Substitutions in an antibody Fv directed at a HigB family toxin

The target is a type II toxin-antitoxin system HigB family toxin from a Parachlamydiaceae bacterium.

Target sequence: MRIITKRSITECWNRYPDSKPSLAIWEERMYMADCRNHEELKKIFSTADYIPNPYFKHLTLFNIKGNDYRLGVDIFFNTGHIFLKWFGKHSEYDNINFTKLSNEGFRLC

Starting Fv, numbered sequentially along each chain: VH: EVQLVESGGGLVQPGGSLRLSCAASGFTISFEEMSWVRQAPGKGLEWVASIYTREDKTDYADSVKGRFTISADTSKNTAYLQMNSLRAEDTAVYYCARYSTWSDAFDLWGQGTLVTVSS VL: DIQMTQSPSSLSASVGDRVTITCRASQDINEVVAWYQQKPGKAPKLLIYSADRLQSGVPSRFSGSGSGTDFTLTISSLQPEDFATYYCQQSLFDTYTFGQGTKVEIK

This is the structural model for those sequences.
Amino acid sequence: MRIITKRSITECWNRYPDSKPSLAIWEERMYMADCRNHEELKKIFSTADYIPNPYFKHLTLFNIKGNDYRLGVDIFFNTGHIFLKWFGKHSEYDNINFTKLSNEGFRLC
Amino acid sequence: EVQLVESGGGLVQPGGSLRLSCAASGFTISFEEMSWVRQAPGKGLEWVASIYTREDKTDYADSVKGRFTISADTSKNTAYLQMNSLRAEDTAVYYCARYSTWSDAFDLWGQGTLVTVSS
Amino acid sequence: DIQMTQSPSSLSASVGDRVTITCRASQDINEVVAWYQQKPGKAPKLLIYSADRLQSGVPSRFSGSGSGTDFTLTISSLQPEDFATYYCQQSLFDTYTFGQGTKVEIK
């Protein structure tokens, strides 16, 4: 599966340098993955969470570096494309209201 | 209030040069993707160039590659389009636009500046 | 490059009409399609993003649909202020492509 947004995962670990090894492993595993749906994705990433919301079609959250960080992506299984949407600390994630998302309040890095 | 204001358009001869400016207010262009989109008289919209300011990552339409250079000065909160070797087909209104990775769309546009390339 | 073929190129309609504009991509672009409205002498305005998501401040009579290669903008009840040119646009990769536009005129 392939990341196709202009913003790279490098942007995320430049903000949080201690996340770099775990993000690099996540990126490699996603690159090698061939998933047709969320159920197959959870077999590779057991903590992957699909989050229904009115703003993103296929928002999925991952744990990065155990429970330290959350990575939010939009996944299109039919093409294998991934759009990076959000990255931050678990505490920052806990403050997100998914019913009131905005461009200013839910941004990558 | 969030705004983009273009300037620097005008009349120029073929082979000439112009520099367009796009001043942003109400937000900081740091970590934004800034773009230029043009519209020839009576024609549709054509994307020209983009810069992702954080990584100095630039992309160009094939029609302008090697002739146009997009840049940004974050200290002035301004994006630029340097246009060299201008041709008649470059005649257009040039819009500055912000590309949002949240919506994957151009969510903010300037008023446009007219560039006319004529002998 | 991904081509965006928009149809019709123009249409005439009356206030209150349901208007449908289509856009076809040359390849699967997921649902990463935006729709813009442009009035004469004005900049484009974002209406719809991600094929069917309404931009903030846009009236609910505008809606979008589609996936893969075929996308539709619908105006459920045309208003006087809706006479404009409409563009679709794809954002799949590092480059962006607009449709050629659809002019909506008063009948």

All structures and outcomes described here are computed predictions rather than measurements, and real binding may differ.

The first step combines heavy F31Y, light D28E and light F93V, and the modelled interface is essentially unchanged in quality. Heavy Y31 keeps the backbone hydrogen bond to target R7 and adds packing against target R107. The longer light E28 still touches target T79 and reaches N78 with a hydrogen bond. Light V93, however, gives up the contacts that phenylalanine made with target I4 and H81, and heavy D107 loses its hydrogen bond to target N103. Gains and losses may cancel, and the starting Fv remains the working design.

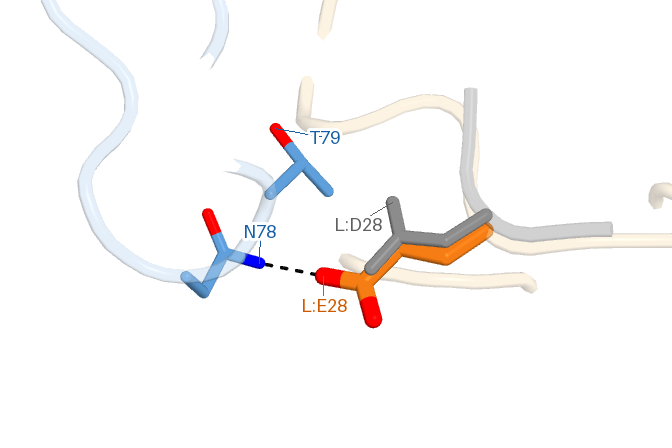
Light D28E is shown beside target N78 and T79, with the old side chain in gray, the new one in orange and target residues in blue. These views use one predicted model apiece and draw its polar contacts as dashes; the text goes by what most predictions agree on, which may be fewer bonds.

Light D28L, N30W and R53L come next and are computed to be strongly unfavorable. In the working design, light N30 lies against target F76 and hydrogen bonds to T79 and H81, while light D28 touches target T79. Light R53 bonds to the backbone of target P54 and rests against Y55. The variant cannot be placed reliably, so its contacts are unknown. Lost hydrogen bonds and the bulk of tryptophan are both plausible causes.

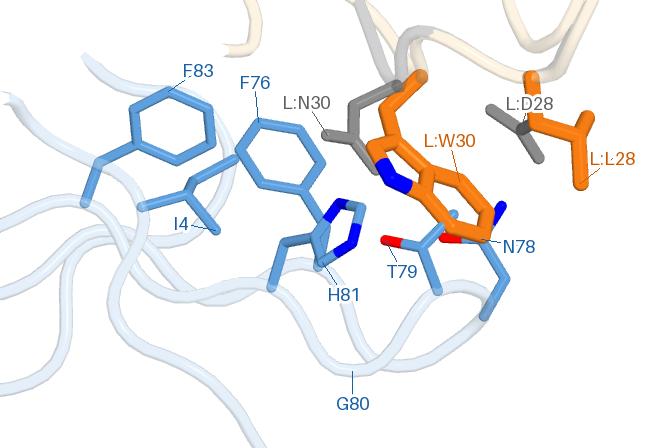
Light N30W and D28L are superimposed on the working design's pose near target F76, N78, T79 and H81.

With heavy E33D, heavy S50D and light D94V, the modelled interface deteriorates. Heavy E33 normally forms a salt bridge with target K6, light D94 meets the same lysine through packing and a backbone hydrogen bond, and heavy S50 has no stable contact. The variant's binding geometry is uncertain. Since one acid is shortened, one added and one removed, the result suggests that the placement of negative charge around this lysine matters.

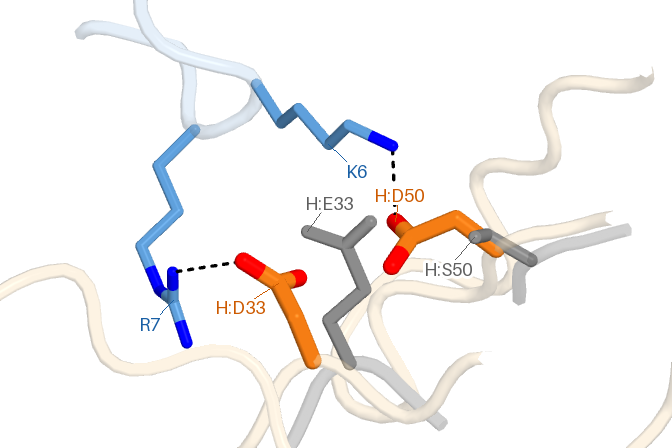
Heavy E33D and S50D are shown with target K6 and R7.

The single substitution heavy R54Y is far inferior by the score. This CDR-H2 arginine lies against target E11, a helix residue, and forms a salt bridge with it. With tyrosine, the prediction settles on no dependable arrangement. A flexible, positively charged side chain probably suits the glutamate better than a neutral aromatic ring does.

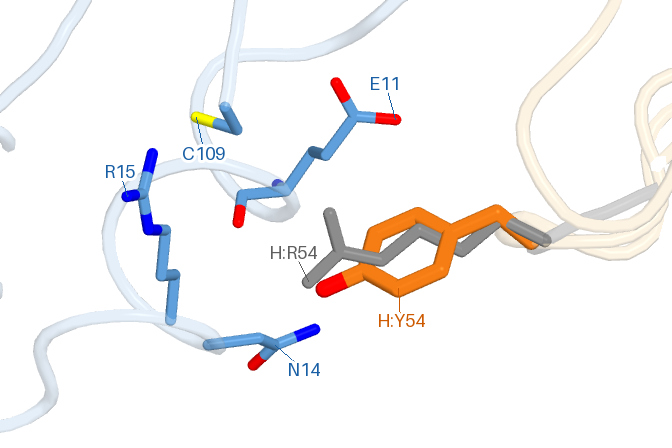
Heavy R54Y is superimposed on the working design's pose near target E11, N14, R15 and C109.

Light S50L, in CDR-L2, is computed to be roughly neutral. A backbone hydrogen bond to target K57 gives way to leucine packing against that residue. Light R53 gains a bond to the backbone of target F56 but also comes near the like charge of K57. Farther away, heavy F31 gains packing with target R107, and heavy R54 loses its packing with target E11. The position appears to tolerate either side chain, and the working design keeps serine.

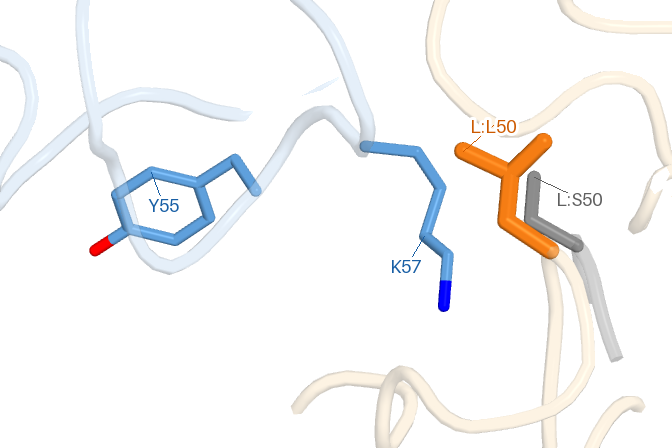
Light S50L is shown with target Y55 and K57.

When heavy Y52E is paired with heavy D104F, the modelled interface deteriorates sharply. Heavy Y52 ordinarily packs against and hydrogen bonds to target R7 and E11, and heavy D104 forms a salt bridge with target K85. No trustworthy structure emerges for the variant. Glutamate could be repelled by target E11, and phenylalanine cannot pair with the charge of K85, so either substitution may be responsible.

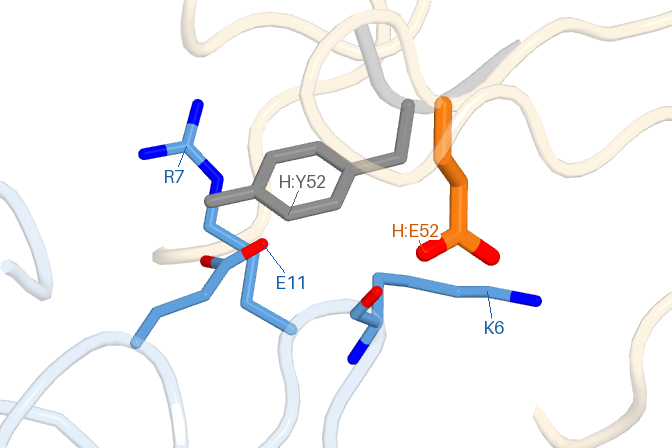
Heavy Y52E is shown with target K6, R7 and E11.

The next step joins heavy F31Y with heavy T101I, and the modelled interface improves. In CDR-H3, I101 retains threonine's packing against target R7 and its backbone hydrogen bond to target K85, and it also reaches target L108, a suitable partner for a nonpolar side chain. Heavy Y31 again packs against target R107. The salt bridge from heavy E32 to target R107 is lost, as is the bond from heavy D107 to target N103. Added packing may outweigh these losses, although neither substitution is tested alone. Both enter the working design.

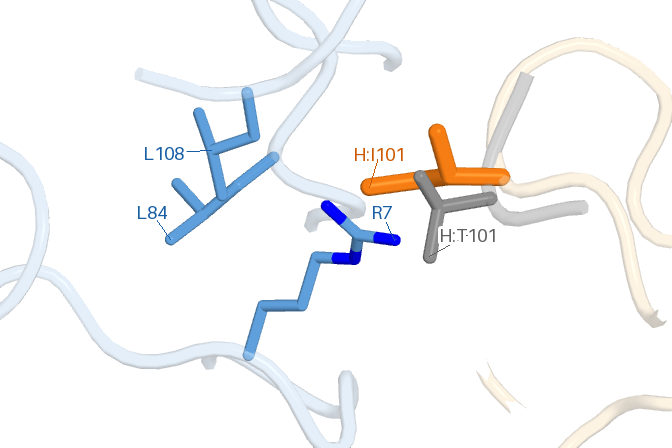
Heavy T101I is shown with target R7, L84 and L108.

Heavy W102L, at the neighboring position, is computed to be strongly favorable. Tryptophan in the working design contacts target F56, K85, N103 and F106. Leucine leaves K85, keeps the others and adds target L101 and S102. The surrounding loop also engages more closely: heavy S100 and D107 hydrogen bond to target N103, and heavy I101 packs against target K85. The smaller hydrophobic side chain probably fits this partly aromatic patch better and lets CDR-H3 settle against it. The substitution is carried forward.

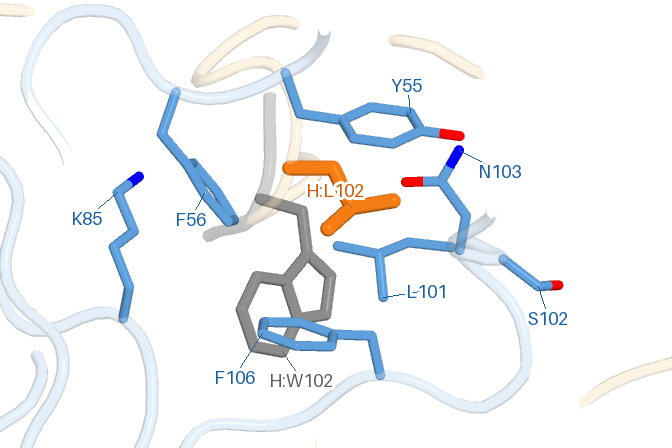
Heavy W102L is shown among target Y55, F56, K85, L101, S102, N103 and F106.

Heavy R98Q with light D28L is inferior to this working design by the score. Heavy R98, at the base of CDR-H3, forms a salt bridge with target E104, whereas glutamine only grazes target N103. Light L28 touches target T79 as aspartate did. Light N30 and D94 gain some packing, but light N30 loses its hydrogen bond to target T79, and heavy V2 and I101 lose contact with target E104 and L108, respectively. The missing charge pair is a likely cost, though the light substitution may contribute.

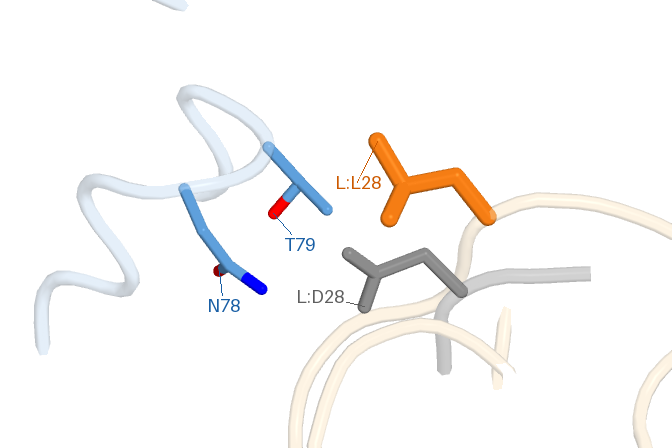
Light D28L is shown with target N78 and T79.

Heavy F27N, Y52E and K57Q together are computed to be highly unfavorable. Heavy N27 exchanges packing against target E104 for a hydrogen bond, and heavy Q57 preserves the contact with target K6. Heavy E52 still touches target R7, but it puts a negative charge beside target E11, where tyrosine offered packing and a hydrogen bond. Heavy Y31 gains a backbone bond to target R7 while heavy I101 loses contact with it. Repulsion at E11 would fit both steps containing Y52E, although neither isolates it.

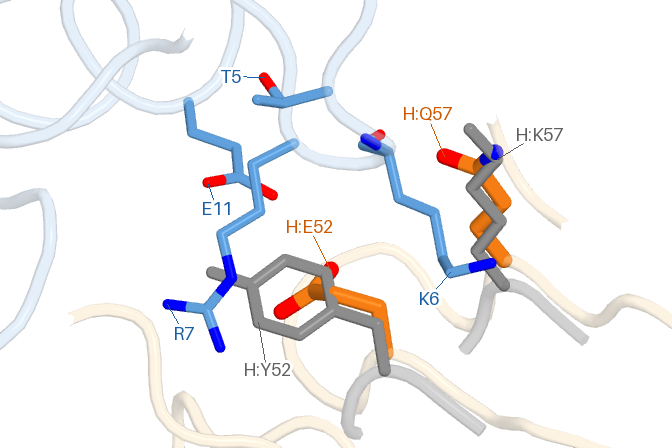
Heavy Y52E and K57Q are shown with target T5, K6, R7 and E11.

Combining heavy E55K with light N30W makes the modelled interface deteriorate severely. Heavy E55 sits close to the like charge of target E11, so lysine looks chemically reasonable there. Light N30, however, supplies hydrogen bonds to target T79 and H81 and packs against F76. The variant has no reliable placement to inspect. Its shared substitution with the second step suggests that tryptophan is too large at light position 30, but harm from heavy K55 cannot be excluded.

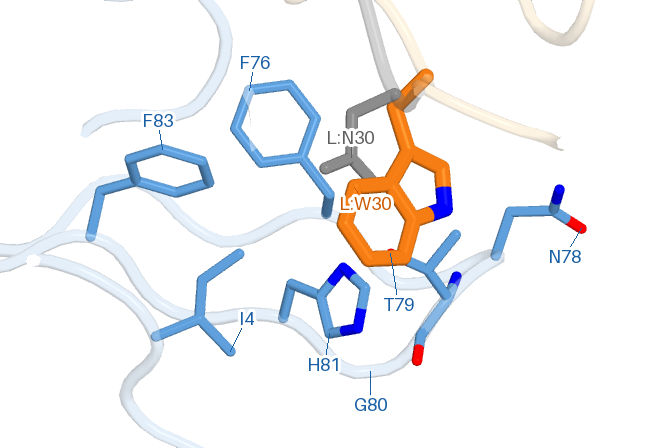
Light N30W is superimposed on the working design's pose near target F76, T79, H81 and F83.

The variant carrying heavy S50R and D107R is much inferior by the score. Heavy R50, like serine, makes only glancing contact with target K6, and heavy R107 loses the hydrogen bond that aspartate made to target N103. Target K6 acquires bonds to heavy Y99 and light S91 but loses its salt bridge with heavy E33. Heavy Y52 also stops bonding to target E11. A bulky positive residue may disturb the acidic setting of the lysine, adding to the loss in CDR-H3.

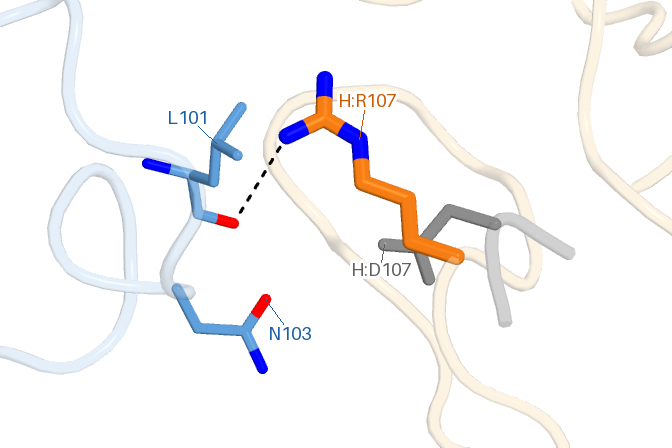
Heavy D107R is shown with target L101 and N103.

Heavy R54K, heavy Y99L and light L92F yield a design that is superior by the score. In CDR-L3, F92 keeps leucine's contacts with target I4 and H81 and extends to target F76 and F83, strand residues whose rings suit an aromatic partner. Heavy K54 remains positive and lies against target E11, though without arginine's salt bridge. Heavy position 99 has no persistent contact before or after. Heavy K57 gains a bond to target S8 and heavy L102 reaches target Y55, while light D94 leaves target K6 and light N30 loses packing with target T79. The broader aromatic contact is a plausible but untested explanation, and all three substitutions join the working design.

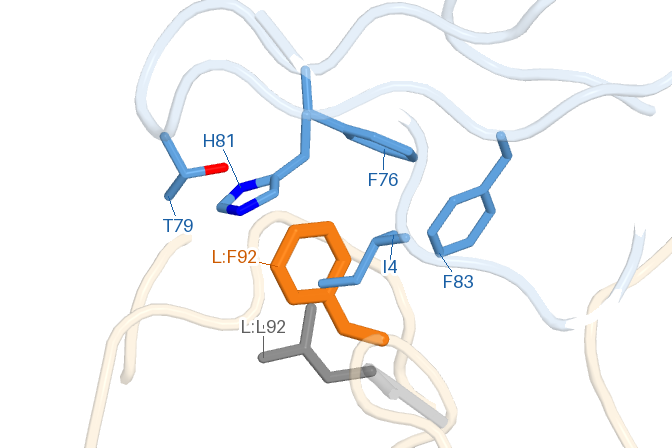
Light L92F is shown with target I4, F76, T79, H81 and F83.

Heavy D59I, heavy L102I and light Y49F leave the score about level. Heavy I102 touches the same target residues as leucine. Heavy I59 keeps the packing against target K6 but loses the salt bridge, while light D94 regains its backbone bond to that lysine. In the framework, light F49 lacks the hydroxyl needed to bond to the backbone of target P54 and rests against target Y55 instead. Nonpolar contacts seem to be acceptable replacements in this combination, but the working design stays as it is.

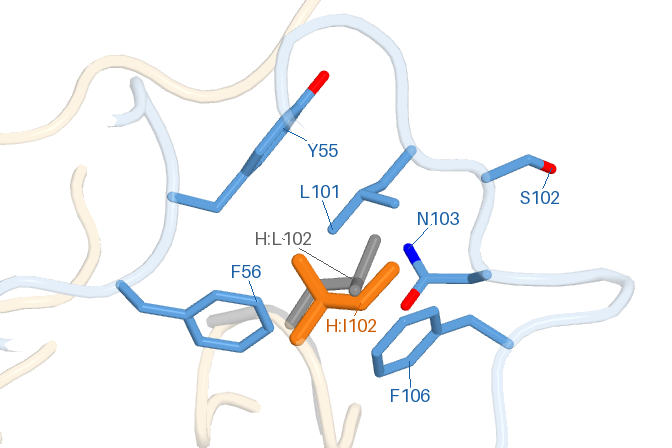
Heavy L102I is shown among target Y55, F56, L101, S102, N103 and F106.

Heavy S50Y, heavy Y52H and light E31D are computed to be very unfavorable. The Fv shifts on the target. Heavy H52 retains only packing against target R7, losing tyrosine's contacts with target K6 and E11, and heavy Y50 finds no lasting partner. Heavy D59 separates from target K6, and heavy V2 from target E104. Light D31 keeps a hydrogen bond to target H58 and gains a salt bridge with target K57, so the damage more likely arises in CDR-H2, from crowding at position 50, the smaller ring at 52, or both.

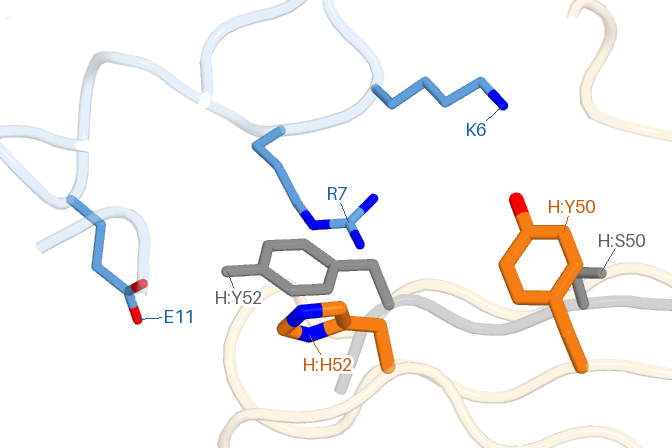
Heavy Y52H and S50Y are shown with target K6, R7 and E11.

The best design overall carries heavy F31Y, R54K, Y99L, T101I and W102L together with light L92F. It is far superior to the starting Fv by the score, and its interface is predicted with confidence.

Final Fv: VH: EVQLVESGGGLVQPGGSLRLSCAASGFTISYEEMSWVRQAPGKGLEWVASIYTKEDKTDYADSVKGRFTISADTSKNTAYLQMNSLRAEDTAVYYCARLSILSDAFDLWGQGTLVTVSS VL: DIQMTQSPSSLSASVGDRVTITCRASQDINEVVAWYQQKPGKAPKLLIYSADRLQSGVPSRFSGSGSGTDFTLTISSLQPEDFATYYCQQSFFDTYTFGQGTKVEIK

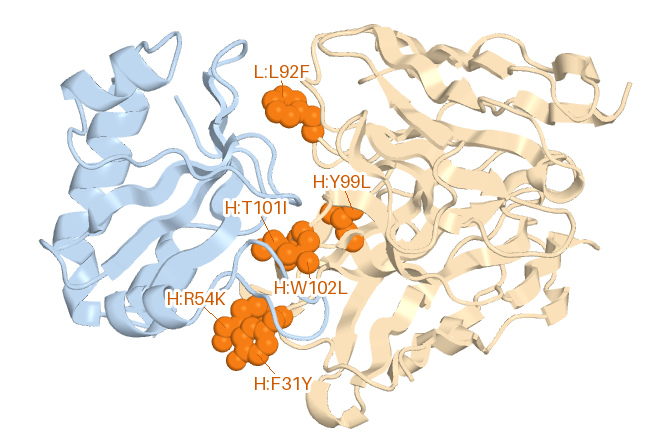
The whole final complex is shown with the target in pale blue, the binder in pale orange and the side chains that differ from the start as orange spheres.

Against this target, the predictions favor well-fitted hydrophobic side chains surrounded by specific polar contacts. The clearest preference is for leucine over tryptophan at heavy 102, facing target Y55, F56, L101 and F106, with isoleucine tolerated in one combination. Isoleucine at heavy 101, tyrosine at heavy 31 against target R107, and phenylalanine at light 92 against target I4, F76, H81 and F83 are supported only as members of favorable combinations.

Among polar contacts, the predictions favor tyrosine at heavy 52 and arginine or lysine at heavy 54 beside target E11, with heavy E33 paired to target K6. They also support keeping heavy R98 opposite target E104, heavy D104 opposite target K85, heavy D107 beside target N103, and a small hydrogen-bonding residue at light 30 beside target T79. Tyrosine at heavy 54 is disfavored on its own. Glutamate or histidine at heavy 52, large or charged residues at heavy 50, and tryptophan at light 30 appear only in unfavorable combinations and, on that less direct evidence, are also best avoided.